The target is ATP synthase F1 subunit epsilon from a Bacteroidales bacterium.

Target sequence (residues named without a prefix): MNLIIISPEKMIYNGKVSAVSVPGKNGRFTVLHNHAAIISTLVKGSIDYKTEEGTSSLEISSGLVEVNKNNITICIEQ

Starting antibody Fv (heavy chain H: and light chain L:, each numbered sequentially): VH: EVQLEQSGAELMKPGASVKISCKATGYTDSFDFMEWIKQRPGHSLEWIGEINADSGTSYYNEKVKGKVTFTADASSNTAYMQLSSLTSEDSAVYYCARMDEDDAYWGQGTTLTVSS VL: DIELTQSPATLSVTPGDSVSLSCRASQSVLDILHWYQQKSHESPRLLIKYASELASGIPSRFSGSGSGTDFTLSINSVETEDFGVYFCQQAFIEPYTFGGGTKLDIK

Predicted structure:
């Protein structure tokens, strides 16, 4: 899967991932390969994502995630 | 291939605490999310929560808040679940599990018996 | 929490029969519903992922269908090794939840 994480000021991450876990407004959910398309607002919490180098975490105050055909775009506020 | 090996059966008294281990083998690169599941005799499976073994961040089912604590040791690829203030309702088989994009991996289960 | 209701609770069949097991979610889980088989004294075994994708090493007599709230596990020509309990699991929104199970018994 391809993950892009951006803030209003910069790109925070752009690369391949095998998993992304996000704090959705209706509950935390994890995106794996071939996850169904979804758009969700994000609440305060941690975005966890697995790269080839290991697992990374990013604390956020709010955001938005779009999942479509193994492309994941997250816009955040810190 | 990922394999999950859990610690052995435990017989405990009410009010005690117990720590169950789950060692992951077959991956050399990184140890990631580990889930914990409870199954009481004759009941369905209950998701307890998960731990990100790299960051130590844990997410718990609200139903077990205050009962359960997850920890992990990334150097030994081992996750732990501690249950406190044991009651007979805690008697169950406990599984560690991990799902990736291709498959699900389950430990063999750890039977916990809490008796007076 | 998202509730999963499985029916029937028990299904008694003869080897060679074909069966369908139902799982209904209290709200949409998209296609993020998995099916597990559990035999006595064993860990659950993944059969179907994402409602319809056959897991690795699972015989093609197993199939899954559905999306949203209504899901079906089908077994064509049940074999003696298929007897056990079948659980559905939603992994869409934490806390993840399981259905109550359908026990597949020999008649």
């Amino acid at each position: 899967m391809n993950l892009i994480i951006i803030s209003p000021e910069k790109m925070i991450y752009n690369g391949k991932v095998s998993a992304v876990s996000v704090p959705g407004k209706n509950g935390r959910f994890t995106v794996l390969h071939n996850h169904a398309a979804i758009i969700s607002t994000l609440v305060k919490g941690s975005i966890d994502y697995k790269t080839e180098e290991g697992t990374s975490s990013l604390e956020i105050s709010s955001g938005l995630v779009e999942v479509n055909k193994n492309n994941i775009t997250i816009c955040i506020e810190q | 291939e990922v394999q999950l090996e859990q610690s052995g059966a435990e017989l405990m008294k009410p009010g005690a605490s117990v720590k169950i281990s789950c060692k992951a083998t077959g991956y050399t690169d990184s140890f990631d999310f580990m889930e914990w599941i409870k199954q009481r005799p004759g009941h369905s499976l209950e998701w307890i929560g998960e731990i990100n073994a790299d960051s130590g961040t844990s997410y718990y089912n609200e139903k077990v808040k205050g009962k359960v604590t997850f920890t992990a040791d990334a150097s030994s690829n081992t996750a732990y679940m501690q249950l406190s203030s044991l009651t007979s309702e805690d008697s169950a088989v406990y599984y560690c599990a991990r799902m990736d994009e291709d498959d699900a991996y389950w430990g063999q289960g750890t039977t916990l018996t809490v008796s007076s | 929490d998202i509730e999963l209701t499985q029916s029937p609770a028990t299904l008694s069949v003869t080897p060679g029969d074909s069966v369908s097991l139902s799982c209904r979610a209290s709200q949409s889980v998209l296609d993020i519903l998995h099916w597990y088989q559990q035999k006595s004294h064993e860990s659950p075994r993944l059969l179907i992922k994402y409602a319809s994708e056959l897991a690795s090493g699972i015989p093609s007599r197993f199939s899954g269908s559905g999306s949203g709230t209504d899901f079906t596990l089908s077994i064509n020509s049940v074999e003696t090794e298929d007897f056990g309990v079948y659980f559905c699991q939603q992994a869409f929104i934490e806390p993840y939840t399981f259905g109550g199970g359908t026990k597949l018994d020999i008649k």

Every structure and every effect on binding here is a computational prediction, not a measurement.

## Mutant 1

Q: In CDR-L1, L:Ile32 rests against the target's His35. What does L:I32L do?

A: Predicted binding is greatly improved, and this becomes the running best. Leucine contacts both His35 and Ala36, probably because branching farther from the backbone suits this loop. Elsewhere, H:Met99 meets Leu32, and hydrogen bonds form from H:Asn52 to Asp48 and from L:Lys49 to the His33 backbone, although L:Leu30 loses Ile38.

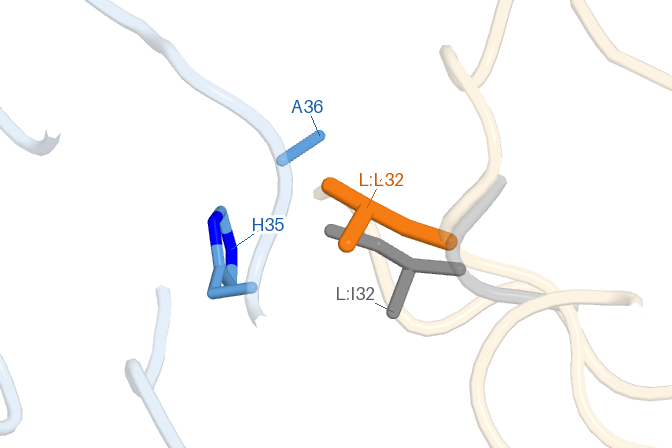
L:I32L beside His35 and Ala36, with the old side chain gray, the new one orange and target residues blue. Here and below, any dashes link polar atoms that lie close in one sampled model; the text counts only contacts that most of the models share.

## Mutant 2

Q: H:Asp29 grazes Glu52, H:Tyr59 hydrogen-bonds to and leans on Arg28, and L:Leu30 contacts Ala36. L:Tyr50 bonds to the Leu32 backbone and lies against Leu32, Asn34 and His35. How does H:D29Q/H:Y59R/L:L30F/L:Y50N fare?

A: It is a far poorer predicted binder, with no reliable placement on the target. Arginine might repel Arg28, and asparagine offers less surface than tyrosine, but no single swap can be blamed.

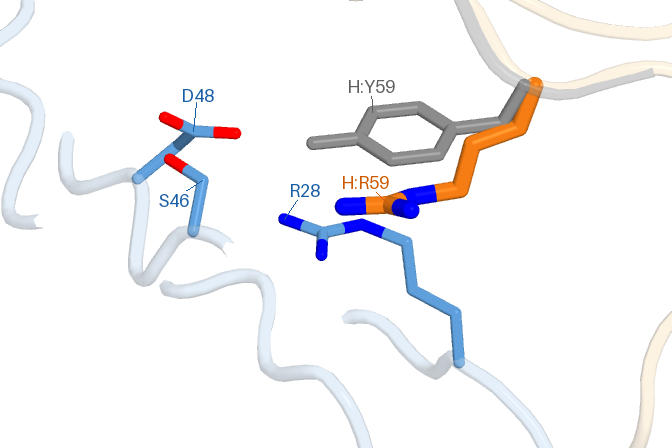
H:Y59R near Arg28, Ser46 and Asp48, with the mutant laid onto the earlier design's pose.

## Mutant 3

Q: L:Glu94 in CDR-L3 lies along Arg28, and their backbones share a hydrogen bond. What follows from L:E94Q?

A: Predicted binding is reduced. Glutamine keeps both contacts, so the missing negative charge near Arg28 may be the cause. H:Asn52 also switches from Asp48 to Thr55, and L:Ile93 gains Asn26, while the L:Leu32 contact with Ala36 and the L:Lys49 bond to His33 disappear.

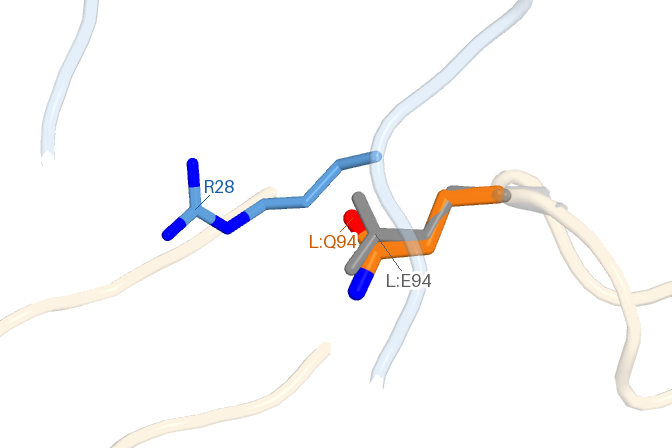
L:E94Q next to Arg28.

## Mutant 4

Q: L:E94D keeps the charge beside Arg28 on a shorter side chain. How does it compare with the running best?

A: The mutant is predicted to bind much more weakly, and its position on the target is uncertain. Charge alone seems insufficient, and glutamate's extra carbon may be needed to lie along the arginine.

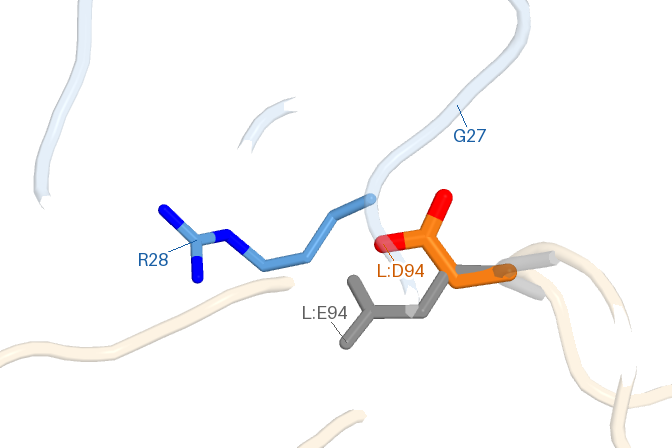
L:E94D with Gly27 and Arg28.

## Mutant 5

Q: H:Tyr59 in CDR-H2 gives Arg28 both a hydrogen bond and a surface to rest on. What is the effect of H:Y59Q?

A: The swap is predicted to be severely damaging, leaving no dependable model of the complex. Glutamine can form hydrogen bonds, but probably cannot replace a flat ring against the arginine.

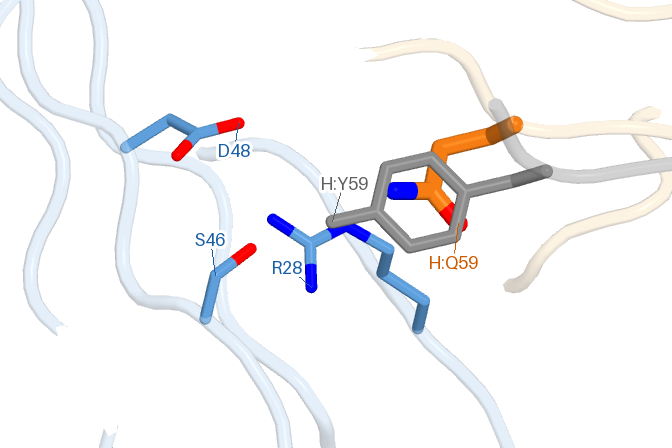
H:Y59Q near Arg28, Ser46 and Asp48.

## Mutant 6

Q: L:Ile93 in CDR-L3 nestles against Gly27 and Phe29. What happens with L:I93V?

A: This is a better predicted binder and becomes the running best, now carrying L:I32L/L:I93V. Valine touches the same two residues, so the contacts do not explain the gain. A smaller branched side chain may simply fit more easily.

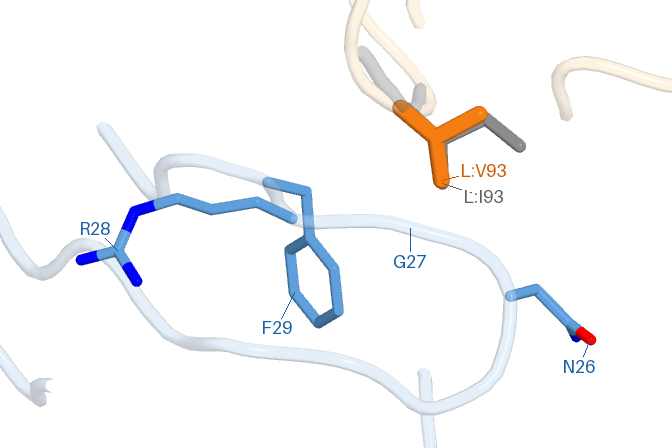
L:I93V beside Asn26, Gly27, Arg28 and Phe29.

## Mutant 7

Q: H:Asp29 in CDR-H1 has no lasting contact with the target in the running best. What does H:D29F do?

A: Predicted binding is essentially unchanged, and the swap is not kept. Phenylalanine only brushes Lys50, suggesting that this position is too peripheral for a ring to add much.

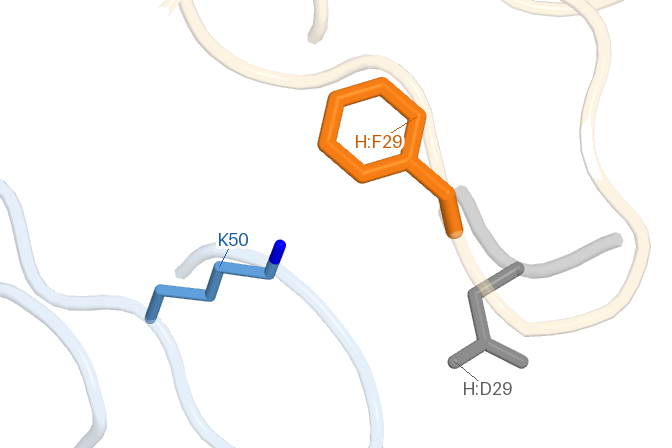
H:D29F near Lys50, with the old binder laid onto the new pose.

## Mutant 8

Q: Next door, H:Ser30 skims Glu53, Gly54 and Thr55. How does H:S30G fare?

A: It is predicted to be tolerated, with no real gain, so the running best stands. Glycine makes no persistent contact, which implies that the serine's light touches contribute little.

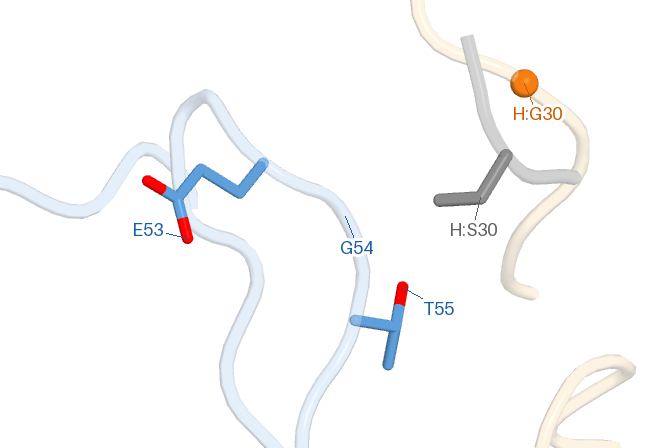
H:S30G near Glu53, Gly54 and Thr55.

## Mutant 9

Q: H:Tyr59 now hydrogen-bonds to both Arg28 and Asp48 while lying against Arg28. What comes of H:Y59H?

A: The mutant is predicted to bind more weakly. Histidine keeps both interactions with Arg28 but loses the bond to Asp48. Its ring probably preserves some packing that glutamine could not, without matching the reach of tyrosine's hydroxyl.

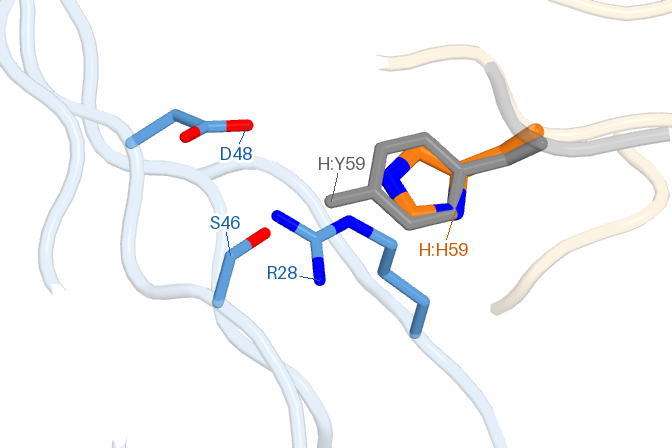
H:Y59H with Arg28, Ser46 and Asp48.

## Mutant 10

Q: L:Glu94 still pairs its backbone with that of Arg28 and rests against that residue. What does L:E94W do?

A: Predicted binding is sharply reduced. Tryptophan keeps both contacts and H:Asn52 gains a bond to Thr55, but L:Val93 loses Phe29 and L:Tyr96 loses its bond to the Thr30 backbone. Besides removing the charge, the bulky ring probably displaces the neighboring parts of CDR-L3.

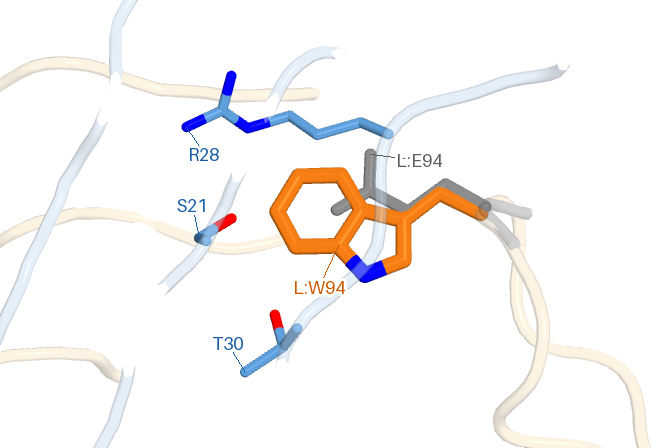
L:E94W near Ser21, Arg28 and Thr30.

## Mutant 11

Q: L:Phe92 in CDR-L3 makes only glancing contact with Phe29 and Ile38. What is the result of L:F92G?

A: This is a poorer predicted binder. Glycine just grazes Phe29, and the adjacent L:Val93 no longer sits against that residue. The phenylalanine may steady the loop, which glycine would leave more flexible.

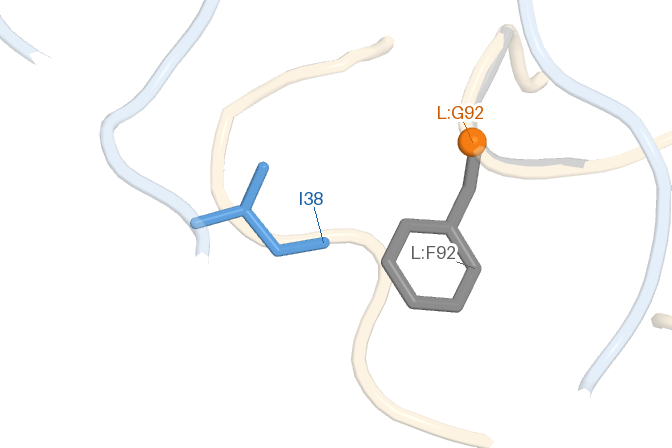
L:F92G near Ile38.

## Mutant 12

Q: L:Val93 sits against Gly27 and Phe29. How does L:V93P compare?

A: The swap is predicted to be highly damaging, and the antibody has no convincing docked position. Proline is also small and nonpolar, but its ring constrains the backbone, which may disturb the neighboring bond between L:Glu94 and Arg28.

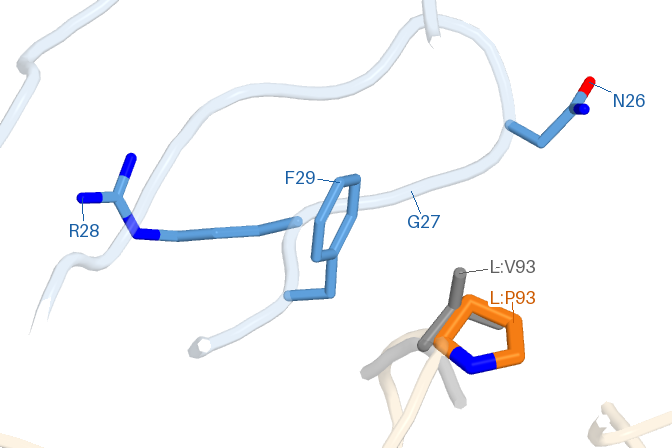
L:V93P by Asn26, Gly27, Arg28 and Phe29, with the mutant laid onto the earlier design's pose.

## Mutant 13

Q: L:Tyr96 in CDR-L3 hydrogen-bonds to the backbone of Thr30. What happens with L:Y96R?

A: The mutant is predicted to bind far more weakly. Arginine still bonds to Thr30, though no longer to its backbone, and L:Val93 loses Phe29. A flexible, positive side chain near Arg28 is probably a poor substitute for a rigid ring that positions a hydroxyl.

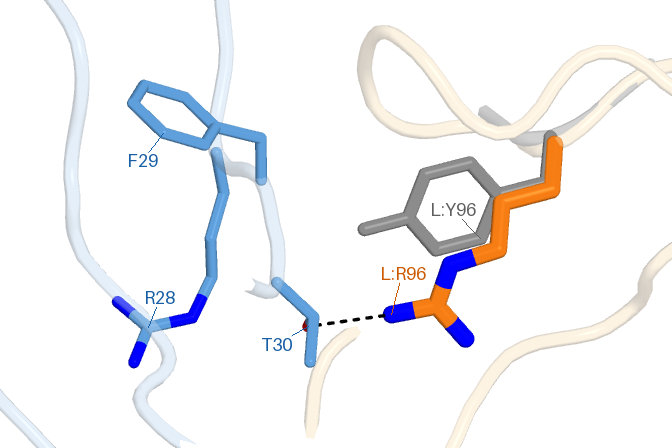
L:Y96R with Arg28, Phe29 and Thr30.

## Mutant 14

Q: L:Leu32 contacts His35 and Ala36. What is the effect of L:L32Q?

A: Predicted binding is greatly reduced. Glutamine retains only His35. Although L:Phe92 settles against Ile38, H:Met99 loses Leu32 and L:Tyr50 loses its packing with Asn34 and His35. A polar amide seems ill suited to Ala36's methyl group, and the fit along the whole target loop appears to loosen.

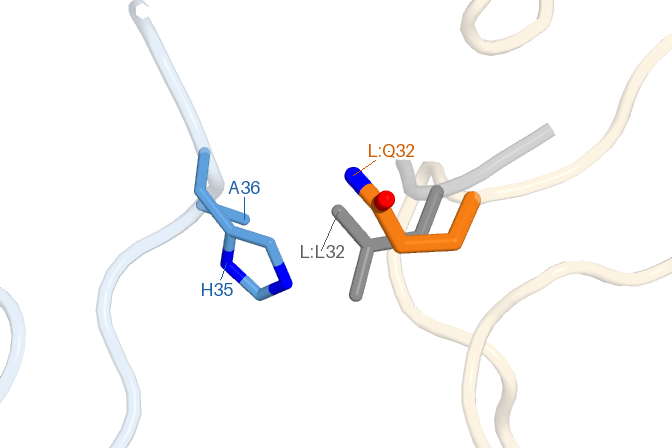
L:L32Q beside His35 and Ala36.

## Mutant 15

Q: H:Ser55 lightly touches Ser57, H:Tyr59 bonds to Arg28 and Asp48, L:Val93 contacts Gly27 and Phe29, and L:Tyr96 bonds to the Thr30 backbone. How does H:S55N/H:Y59W/L:V93I/L:Y96H fare?

A: It is a much poorer predicted binder, without a trustworthy binding mode. It removes two hydrogen-bonding tyrosines and undoes the earlier valine swap. Any of these could contribute, but their effects cannot be separated.

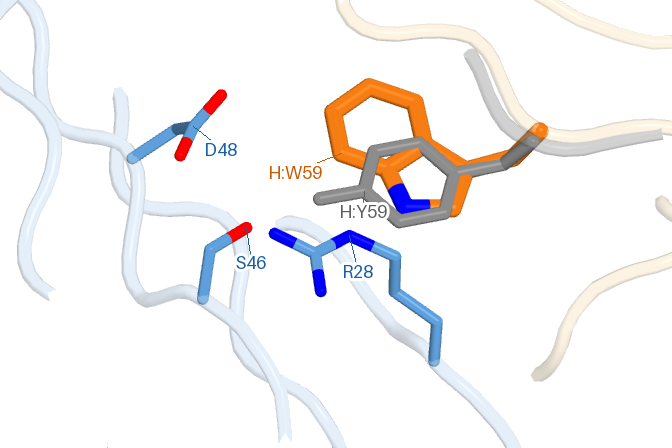
H:Y59W near Arg28, Ser46 and Asp48.

## Mutant 16

Q: L:L32N replaces the leucine against His35 and Ala36 with an amide of similar shape. What follows?

A: The swap is predicted to be very damaging. Asparagine touches and hydrogen-bonds to His35, and L:Phe92 gains Ile38, but the Ala36 contact is gone. So are the bonds from H:Tyr59 to Asp48 and L:Tyr96 to Thr30, and the L:Val93 contact with Phe29. Like isoleucine and glutamine, asparagine misses Ala36, suggesting that both leucine's shape and its nonpolar tip matter.

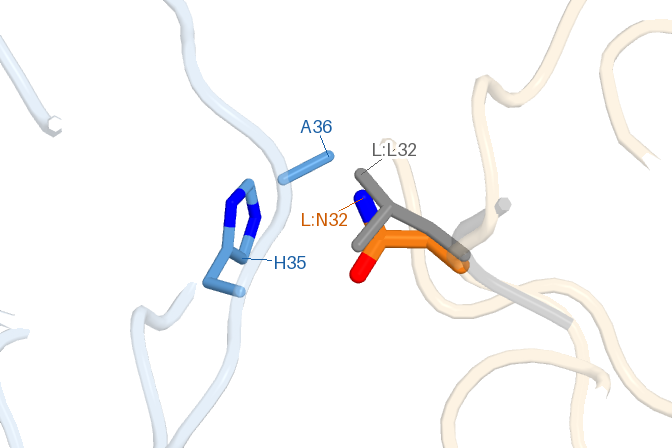
L:L32N beside His35 and Ala36.

## Mutant 17

Q: H:Phe31 grazes Thr55, H:Asp32 rests against Lys50 in a salt bridge, H:Ser55 brushes Ser57, and L:Glu53 hydrogen-bonds to Asn34. What does H:F31L/H:D32N/H:S55K/L:E53Y do?

A: The mutant is predicted to bind more tightly and becomes the running best. H:Asn32 gives up the salt bridge to touch and hydrogen-bond to Thr55, while L:Tyr53 lies against Asn34. H:Leu31 and H:Lys55 make no lasting contact. H:Phe33 gains Ala19, Thr30 and Lys50, and H:Asp54 loses its packing with Thr55. Broader aromatic contact may outweigh the lost salt bridge, but no one swap can take the credit.

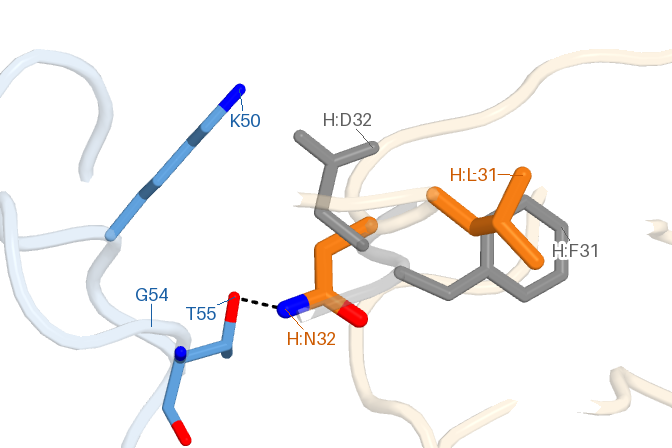
H:D32N and H:F31L near Lys50, Gly54 and Thr55.

## What this target wants

The best design overall is mutant 17, which carries H:F31L/H:D32N/H:S55K/L:I32L/L:I93V/L:E53Y. Its interface is confidently modelled, and its predicted binding is greatly improved over the start.

Final sequence: VH: EVQLEQSGAELMKPGASVKISCKATGYTDSLNFMEWIKQRPGHSLEWIGEINADKGTSYYNEKVKGKVTFTADASSNTAYMQLSSLTSEDSAVYYCARMDEDDAYWGQGTTLTVSS VL: DIELTQSPATLSVTPGDSVSLSCRASQSVLDLLHWYQQKSHESPRLLIKYASYLASGIPSRFSGSGSGTDFTLSINSVETEDFGVYFCQQAFVEPYTFGGGTKLDIK

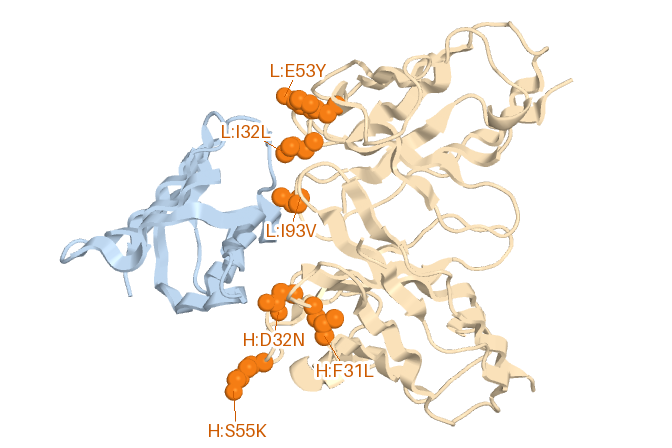
The whole final complex, with the target pale blue, the binder pale orange and side chains that differ from the start as orange spheres.

Along the target loop from Leu32 to Ala36, the predictions favor nonpolar and aromatic surface, notably L:Leu32 against His35 and Ala36. L:Tyr50, L:Tyr53 and H:Met99 also cover this loop, though none was tested alone.

From Gly27 to Thr30, they favor a compact branched L:Val93, the length and charge of L:Glu94 beside Arg28, and L:Tyr96 bonding to the Thr30 backbone. H:Tyr59 supplies a ring against Arg28 and a hydroxyl that reaches Asp48. Nearby, H:Phe33 spreads across the target's strands, H:Asn52 bonds to Ser21 and Asp48, and H:Asn32 bonds to Thr55, though their individual contributions are unknown.

The predictions disfavor amides at L:32, glycine at L:92, proline at L:93, a shorter, neutral or bulky residue at L:94, and the replacements tried for H:Tyr59 and L:Tyr96. The swaps tried singly at the peripheral H:29 and H:30 make little predicted difference.